# Refining a minibinder against a SnoaL-like domain

The target is a SnoaL-like domain-containing protein from Actinomycetes.

Target sequence: MTDSALLASLLERVQLLEDKAAIHEVLTAYGPAVDAGDAEAVGELWAEDAVYDVDIRLMEGRDAIMKMVRTRPHQDYIEEGCGHLLDPVHIRVDGDTAVATCHSLLLRRNADSDSFRVWRVSANRFELARIDGSWKIVRRTSRLLDGSTAARDLLASARR

Starting 64-residue minibinder: RIIIKIDANLSELKKLLKALKNDYNSVLDSRDYDDDDDDDDGVMFTFQNDDGDELIIIARFDFA

Here is the predicted structure of the unmutated complex.
Amino acid sequence: MTDSALLASLLERVQLLEDKAAIHEVLTAYGPAVDAGDAEAVGELWAEDAVYDVDIRLMEGRDAIMKMVRTRPHQDYIEEGCGHLLDPVHIRVDGDTAVATCHSLLLRRNADSDSFRVWRVSANRFELARIDGSWKIVRRTSRLLDGSTAARDLLASARR
Amino acid sequence: RIIIKIDANLSELKKLLKALKNDYNSVLDSRDYDDDDDDDDGVMFTFQNDDGDELIIIARFDFA
Repeated sequence: MTDSALLASLLERVQLLEDKAAIHEVLTAYGPAVDAGDAEAVGELWAEDAVYDVDIRLMEGRDAIMKMVRTRPHQDYIEEGCGHLLDPVHIRVDGDTAVATCHSLLLRRNADSDSFRVWRVSANRFELARIDGSWKIVRRTSRLLDGSTAARDLLASARR
Repeated sequence: RIIIKIDANLSELKKLLKALKNDYNSVLDSRDYDDDDDDDDGVMFTFQNDDGDELIIIARFDFA
């Protein structure tokens, strides 16, 4: 391999590692941002025209997602105590786009017992793009893991 | 017209909506619910029977 070909190969490998790290930062910031009620921090993670497709609800645009964070019932959940958790993500990068899959948990505090209950377990598929030098979520699809094939197929889509 | 706000988990909400869809002749639409006075945000589903009576379900689930 020539020195020029070796350098190009190394730069490509470094770029891939940097992209995966940047996408990981975006996705791991989501749970803390929503649980802090920080709509501005949440908004920064999404493309302006992003779509959040979640079972029975479709939110179109960054502004709709930010409004959800600012309003009820999300604010009620925060006041009572909750956690929106993503588990470790599996990331695949293809140039300026990426796909990530993971589970998500919604935990709610039980006011009378200092325990938490599991309120939702879901499959998630994120589609991301590099926009103006930053990775942004373009589409999130979330499906309840209730034994349905829709949710399981969503997780399986990471291999394809 | 009957309006019911439901604070339930997602599994319970999906089962309820499926049952109502099977029992009513039409579902008019699902829409984002926005109450200007309460800063509420949720999803509204409207069901209508043959007589034109409306049942409205407001799903108050945190979709974050």

The binder's tail, Phe61 to Ala64, lies among target side chains that include Tyr52, Val54, His74, His84 and Trp119. Its first helix rests against the target's Asp55 and Ile56, while aspartates on its second and third strands pair with the target's Arg57 and Lys67.

All structures and outcomes here are computed predictions, untested by experiment. Each design is compared with the parent sequence, the best one so far, and mutations always refer to the binder.

## 1. L10E and F63E

Helix residue Leu10 packs against the target's Asp55, Ile56, Arg120 and Leu144, and tail residue Phe63 against its Val54, Ile56 and Arg57. Our model estimates that the pair greatly diminishes binding. No reliable pose emerges, plausibly because charges replace nonpolar side chains on both sides of the interface with target Ile56.

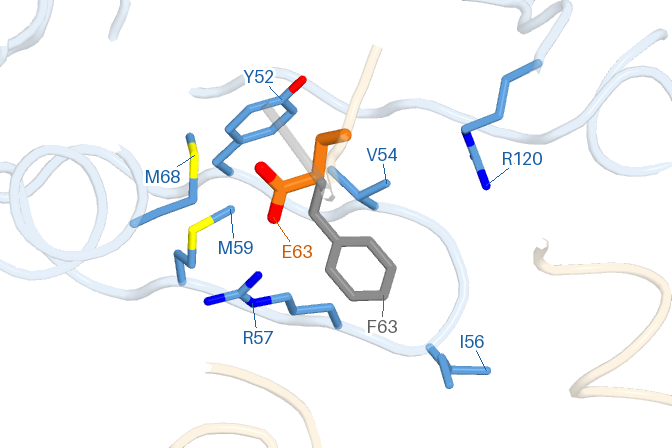
F63E beside target Val54, Ile56 and Arg57, with the old side chain gray, the new one orange and target residues blue. Each close-up shows one of several predicted models, with close polar atoms joined by dashes; a bond that most other predictions lack is treated as absent in the text.

## 2. D41E, D62N and F63L

Asp41, on the third strand, forms a salt bridge with target Arg57. Asp62 hydrogen-bonds to target His74 and His84, and Phe63 covers target Val54. The variant is predicted to bind far worse, and cannot be placed confidently. These substitutions look conservative, but the site may be sensitive to length, charge and shape.

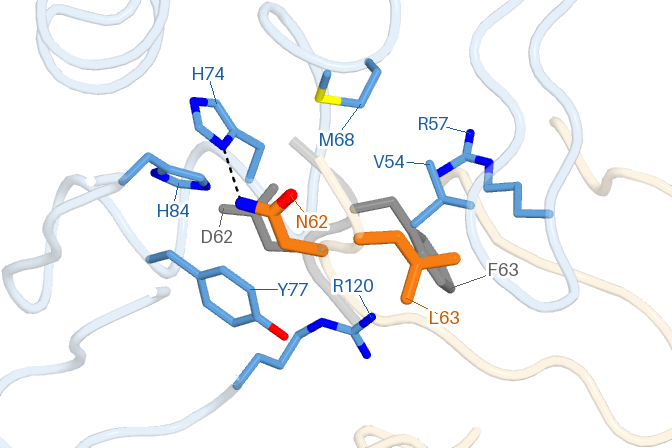
D62N and F63L near target Val54, Arg57, His74 and His84.

## 3. A8V and D62Q

Loop residue Ala8 only grazes target Trp119, whereas Asp62 engages the target's histidines and Tyr77. For this variant, predicted binding strength falls sharply, leaving no dependable pose. The longer, neutral glutamine is the likelier cause, though valine may contribute.

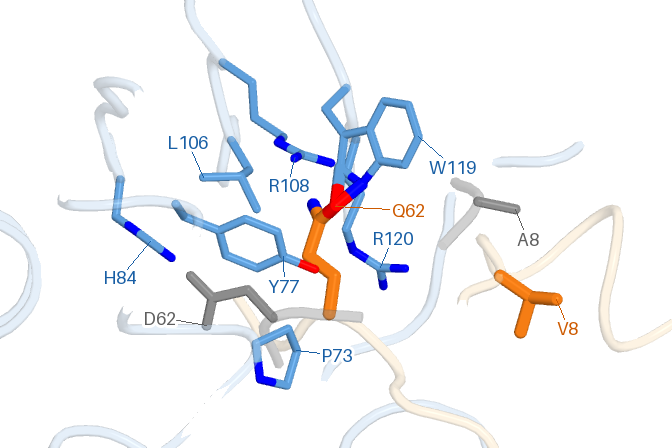
D62Q and A8V near target Tyr77, His84 and Trp119.

## 4. L10Y, K14N and D38Y

Leu10 sits on target Ile56, Lys14 forms salt bridges with target Asp55 and Asp146, and loop residue Asp38 has no steady partner. Our model estimates a large loss of binding and settles on no pose. Asparagine cannot supply lysine's charge, and tyrosine may crowd position 10.

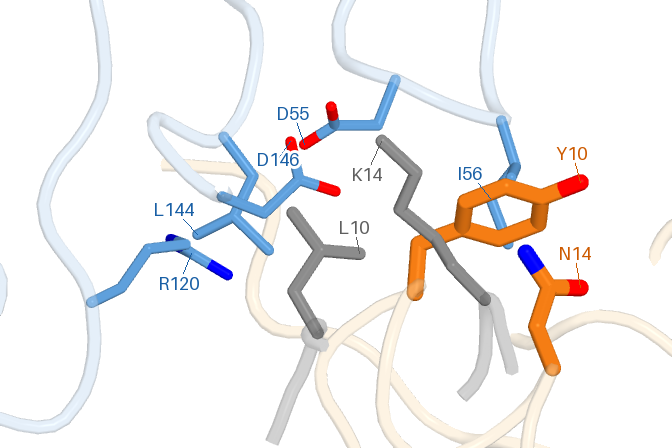
L10Y and K14N beside target Asp55, Ile56, Leu144 and Asp146.

## 5. D38L, F45Y and D62R

Asp38 is largely free, third-strand Phe45 packs on target Ile56, and Asp62 bonds to the target's histidines. The variant is expected to bind much more weakly, and its placement is uncertain. Arginine at 62 is a natural suspect, since it reverses the charge and adds considerable length.

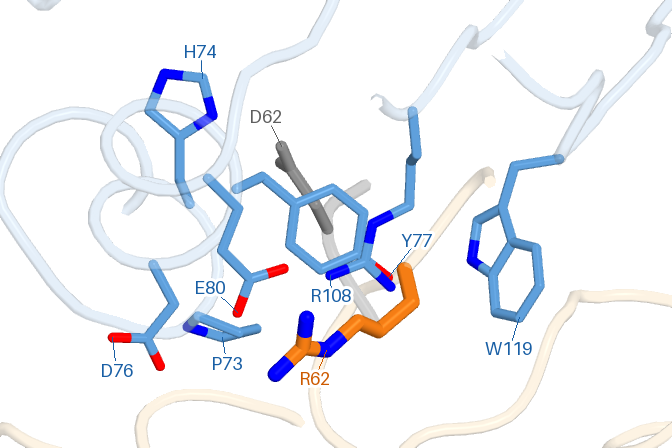
D62R, laid onto the parent's pose, near target His74, Asp76 and Tyr77.

## 6. D41W and A64Y

Asp41 pairs with target Arg57. The terminal Ala64 nestles against target Val34, Met68 and His84, its backbone bonding to target Tyr30 and Tyr52. Computed binding strength drops steeply, with no trustworthy pose. Tryptophan forfeits the salt bridge, and tyrosine may be too big for alanine's niche.

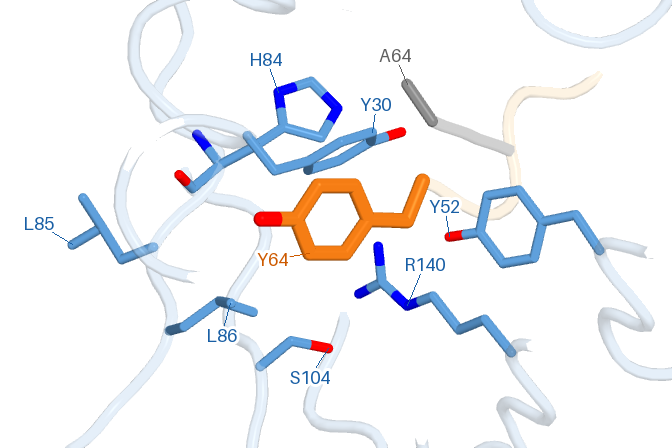
A64Y among target Tyr30, Tyr52 and His84.

## 7. D39N and F61E

Asp39, on the third strand, shares a backbone hydrogen bond with target Arg72. Phe61 packs against target Leu106, Trp119 and Arg120. Our model estimates that these mutations boost binding, and this design becomes the parent sequence.

Glu61 hydrogen-bonds to target Tyr77 and Trp119 and forms a salt bridge with Arg120, suggesting that this spot offers polar partners a phenyl ring cannot use. Asn39 keeps the backbone bond and packs on target Thr71, while the binder's Asp38 and Asp40 now engage target Arg72. Either mutation could account for the gain.

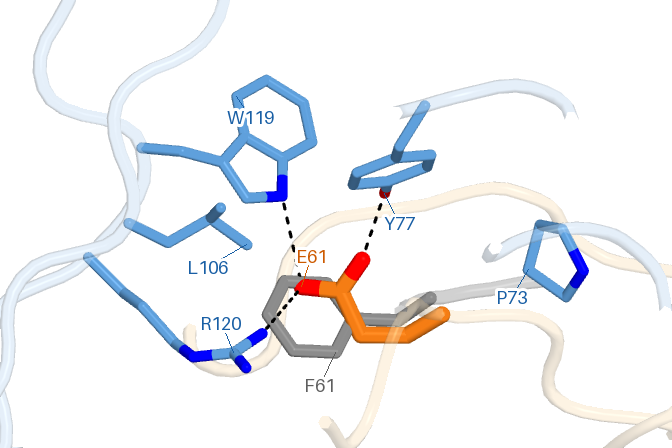
F61E beside target Tyr77, Trp119 and Arg120.

## 8. F45N, R60E and D62E

Phe45 rests on target Ile56, fourth-strand Arg60 now lies near the like-charged target Arg72, and Asp62 holds the target's histidines. The variant is predicted to bind far worse and lacks a convincing pose. Any relief of repulsion at 60 is perhaps outweighed by lost packing at 45 or extra length at 62.

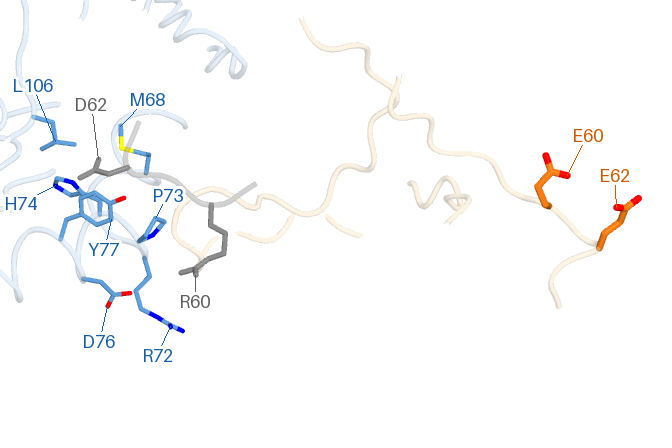
D62E and R60E, laid onto the parent's pose, near target Arg72, His74 and Asp76.

## 9. N9I, R60Q and D62F

Loop residue Asn9 touches target Trp119, Arg60 neighbors target Arg72, and Asp62 bonds to target His74 and His84. Predicted binding strength shrinks drastically, and again no pose is credible. Phenylalanine cannot reproduce the aspartate's side-chain hydrogen bonds, which may be the main cost.

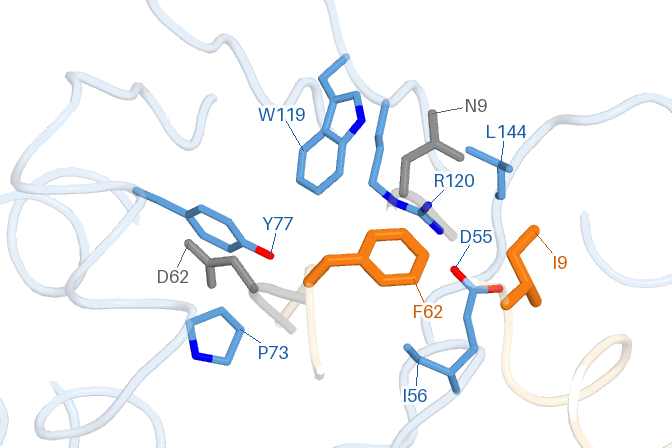
D62F and N9I near target Tyr77, Trp119 and Arg120.

## 10. K14N, E61V and F63Q

Lys14 pairs with target Asp55 and Asp146, Glu61 pairs with target Arg120, and Phe63 covers target Val54 and Ile56. Our model estimates that binding weakens greatly, and cannot position the binder reliably. Giving up salt bridges and aromatic packing together is a plausible explanation.

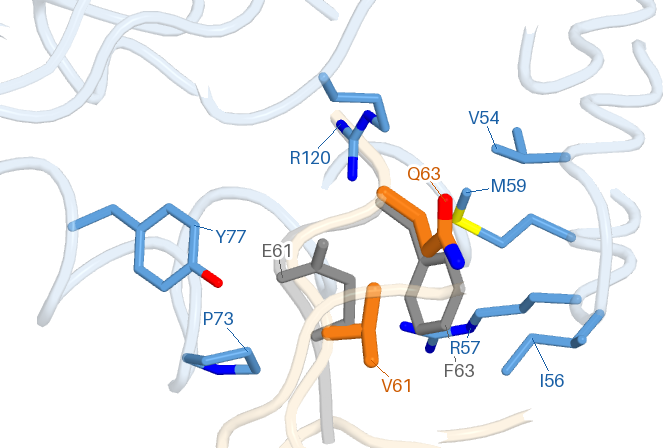
F63Q and E61V near target Val54, Ile56, Tyr77 and Arg120.

## 11. S11Q, F45Y and F63W

Helix residue Ser11 brushes target Leu144, while Phe45 and Phe63 both pack on target Ile56. The variant is expected to bind worse.

Gln11 packs on target Leu144, Tyr45 trades packing for a hydrogen bond to the Ile56 backbone, and Trp63 keeps the old contacts while reaching target Met68. However, the binder's Asp38 and Asp40 let go of target Arg72. The larger side chains may shift the binder at the expense of contacts elsewhere.

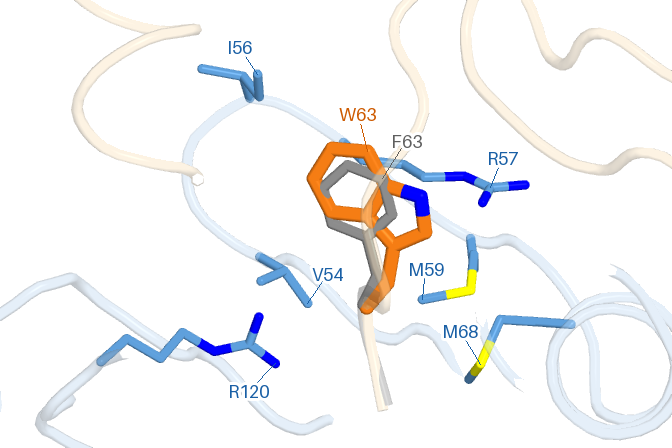
F63W beside target Val54, Ile56, Arg57 and Met68.

## 12. D36N and D38E

In the binder's acidic loop, Asp36 just reaches target Lys67, and Asp38 makes a backbone hydrogen bond with target Arg72. Predicted binding strength stays about the same, so the parent is kept. Asn36 has no steady contact and Glu38 merely skims target Thr71, suggesting that these positions contribute little.

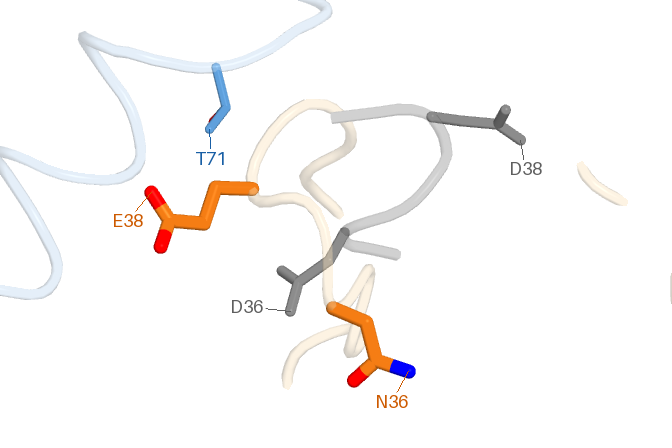
D38E and D36N near target Thr71, with the parent laid onto the variant's pose.

## 13. D41S and R60A

Asp41 pairs with target Arg57 and packs on Met68, while Arg60 sits near target Arg72. Our model estimates that the pair diminishes binding.

Ser41 hydrogen-bonds to target Arg57 and Thr71, and the Ala60 backbone bonds to target Tyr77. The salt bridge at 41 is gone, as are those from the binder's Lys14 to target Asp55 and Asp146. These losses may outweigh removing the repulsion at 60.

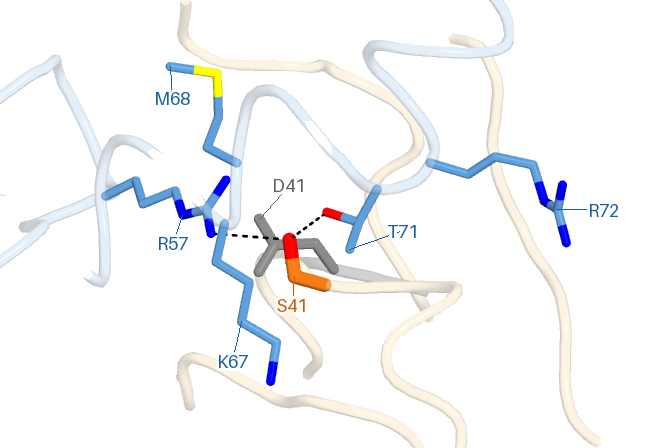
D41S near target Arg57, Met68, Thr71 and Arg72.

## 14. N9S and R60L

Asn9 lies against target Trp119, and Arg60 holds its positive charge close to target Arg72. The variant is predicted to bind better and becomes the parent sequence.

Ser9 keeps the Trp119 contact, Leu60 packs on target Pro73, and the binder's Asp7 gains a salt bridge with target Arg72. Exchanging repulsion for nonpolar packing is a reasonable explanation, although serine's share is unknown.

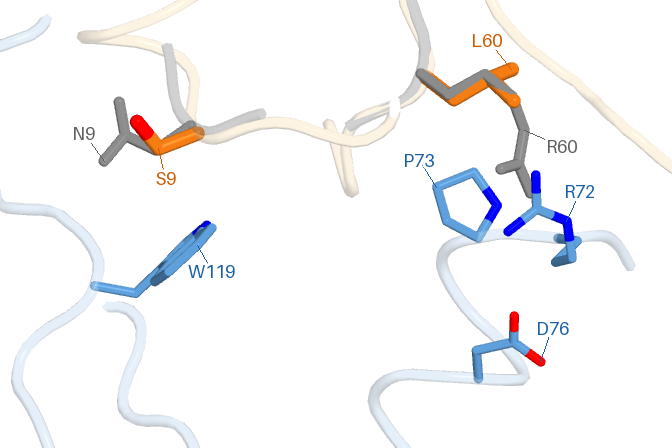
R60L and N9S near target Arg72, Pro73 and Trp119.

## 15. L13I and F63P

Helix residue Leu13 packs on target Ile56, as does Phe63, which also covers target Val54 and Arg57. Computed binding strength falls a long way.

Ile13 scarcely reaches Ile56, and Pro63 keeps Val54 but exchanges Ile56 and Arg57 for target Met59 and Met68. The binder's Leu17 also leaves Ile56, and its Asp32 loses Arg57. Uncovering Ile56 from several sides probably costs the most.

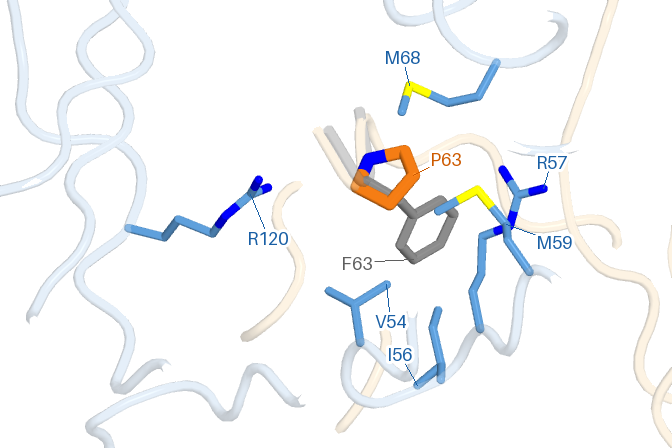
F63P among target Val54, Ile56, Arg57, Met59 and Met68.

## 16. D7E and F63P

First-strand Asp7 pairs with target Arg72, and Phe63 spans target Val54, Ile56 and Arg57. Our model estimates that the mutations reduce binding.

Glu7 keeps its salt bridge but approaches the like-charged target Asp76. Pro63 again abandons Ile56 and Arg57, and the binder's Asp32 again loses its partner. This repetition implicates proline, and the milder decline hints that L13I adds a cost in design 15.

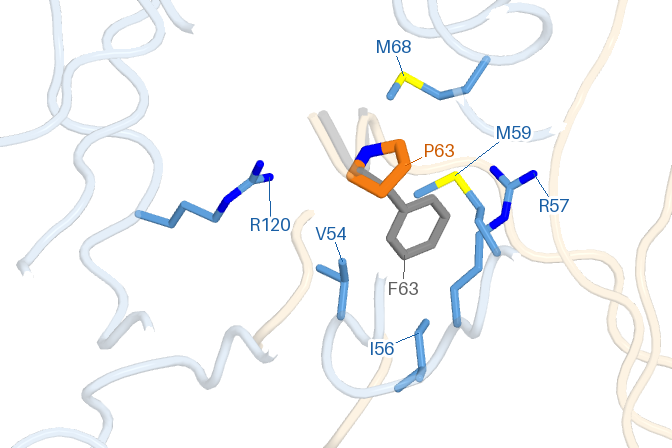
F63P beside target Val54, Ile56, Arg57 and Met68.

## 17. K18R, N25G and L28I

Lys18 in the helix, Asn25 in a loop and Leu28 on the second strand have no steady contact with the target. The variant is expected to bind better and becomes the parent sequence.

The new residues make no steady contact either. The binder's Leu10 gains packing on target Arg120 and Leu144, while the Phe63 backbone loses its bond to target Tyr52. These contacts do not clearly explain the gain, which may arise within the binder's own fold.

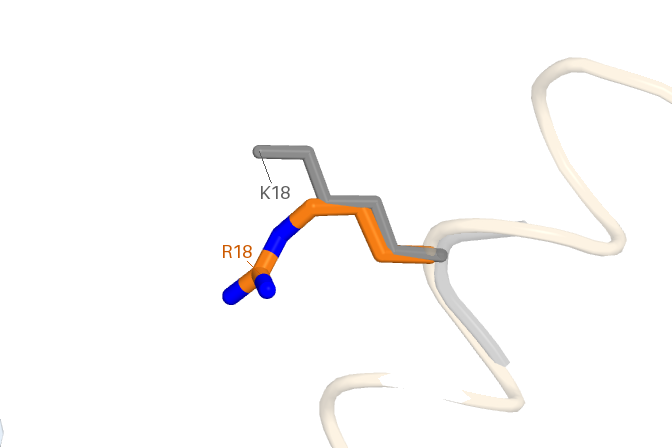
K18R, with no target residue close enough to be drawn.

## 18. V43Y and F45W

On the third strand, Val43 packs against target Arg57 and Phe45 against target Ile56. Predicted binding strength shrinks markedly.

Both larger rings keep those partners, but the binder's Leu17 loses target Ile56, its Asp7 loses Arg72, and its Asp34 no longer packs on Lys67. The added bulk may prop the surfaces apart.

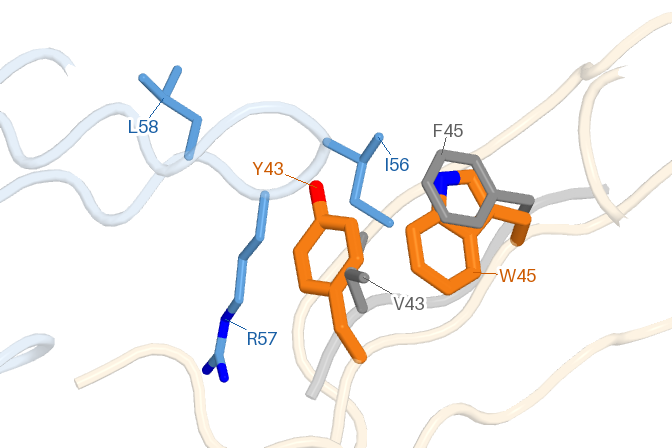
V43Y and F45W beside target Ile56, Arg57 and Leu58.

## 19. L60I and F63A

Leu60 rests on target Pro73, and Phe63 on target Val54, Ile56 and Arg57. Our model estimates that the pair greatly diminishes binding.

Ile60 preserves the Pro73 contact, but Ala63 packs only on Val54, and the binder's Asp32 and Gly42 both release target Arg57. As with proline, removing the aromatic ring seems to loosen the interactions around that arginine.

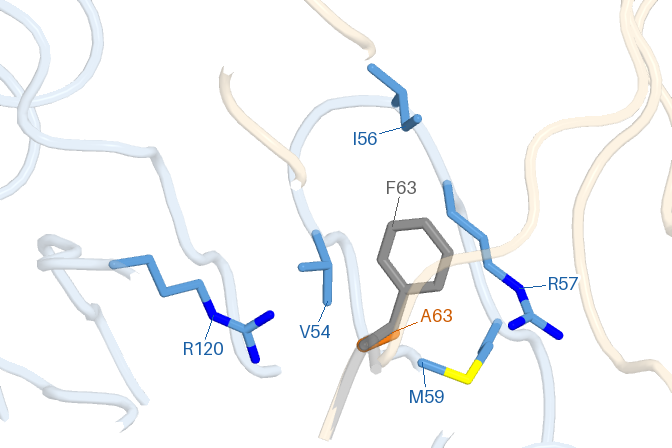
F63A near target Val54, Ile56 and Arg57.

## The resulting binder

Design 17 is the overall best, carrying N9S, K18R, N25G, L28I, D39N, R60L and F61E. It is predicted to bind far better than the starting design, with a confidently modelled interface.

Final sequence: RIIIKIDASLSELKKLLRALKNDYGSVIDSRDYDDDDDNDDGVMFTFQNDDGDELIIIALEDFA

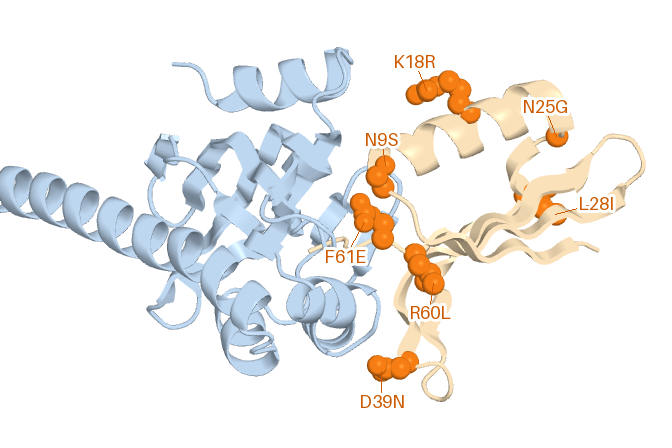
The final complex, with the target pale blue, the binder pale orange and side chains that differ from the start as orange spheres.

## What this target wants

The predictions favor a closely fitted tail: Glu61 for the target's Tyr77, Trp119 and Arg120, Asp62 for its His74 and His84, Phe63 over its Val54, Ile56 and Arg57, and a small Ala64. Every design replacing Asp62 or Phe63 fares worse, although each also carries other mutations.

They also favor nonpolar cover for target Ile56 from the binder's Leu10, Leu13, Leu17 and Phase-matched strand residue Phe45, with Lys14 facing target Asp55 and Asp146. Acidic binder residues suit the target's basic ones: Asp32 and Asp41 for Arg57, Asp34 for Lys67, and Asp7 and Asp40 for Arg72. At binder position 60, leucine against target Pro73 appears preferable to a positive charge near Arg72.

The models argue against extra bulk at binder positions 43, 45 and 64, against charge at 10 and 63, and against giving up the salt bridges at 14 and 41. Positions 36 and 38 appear tolerant of conservative changes.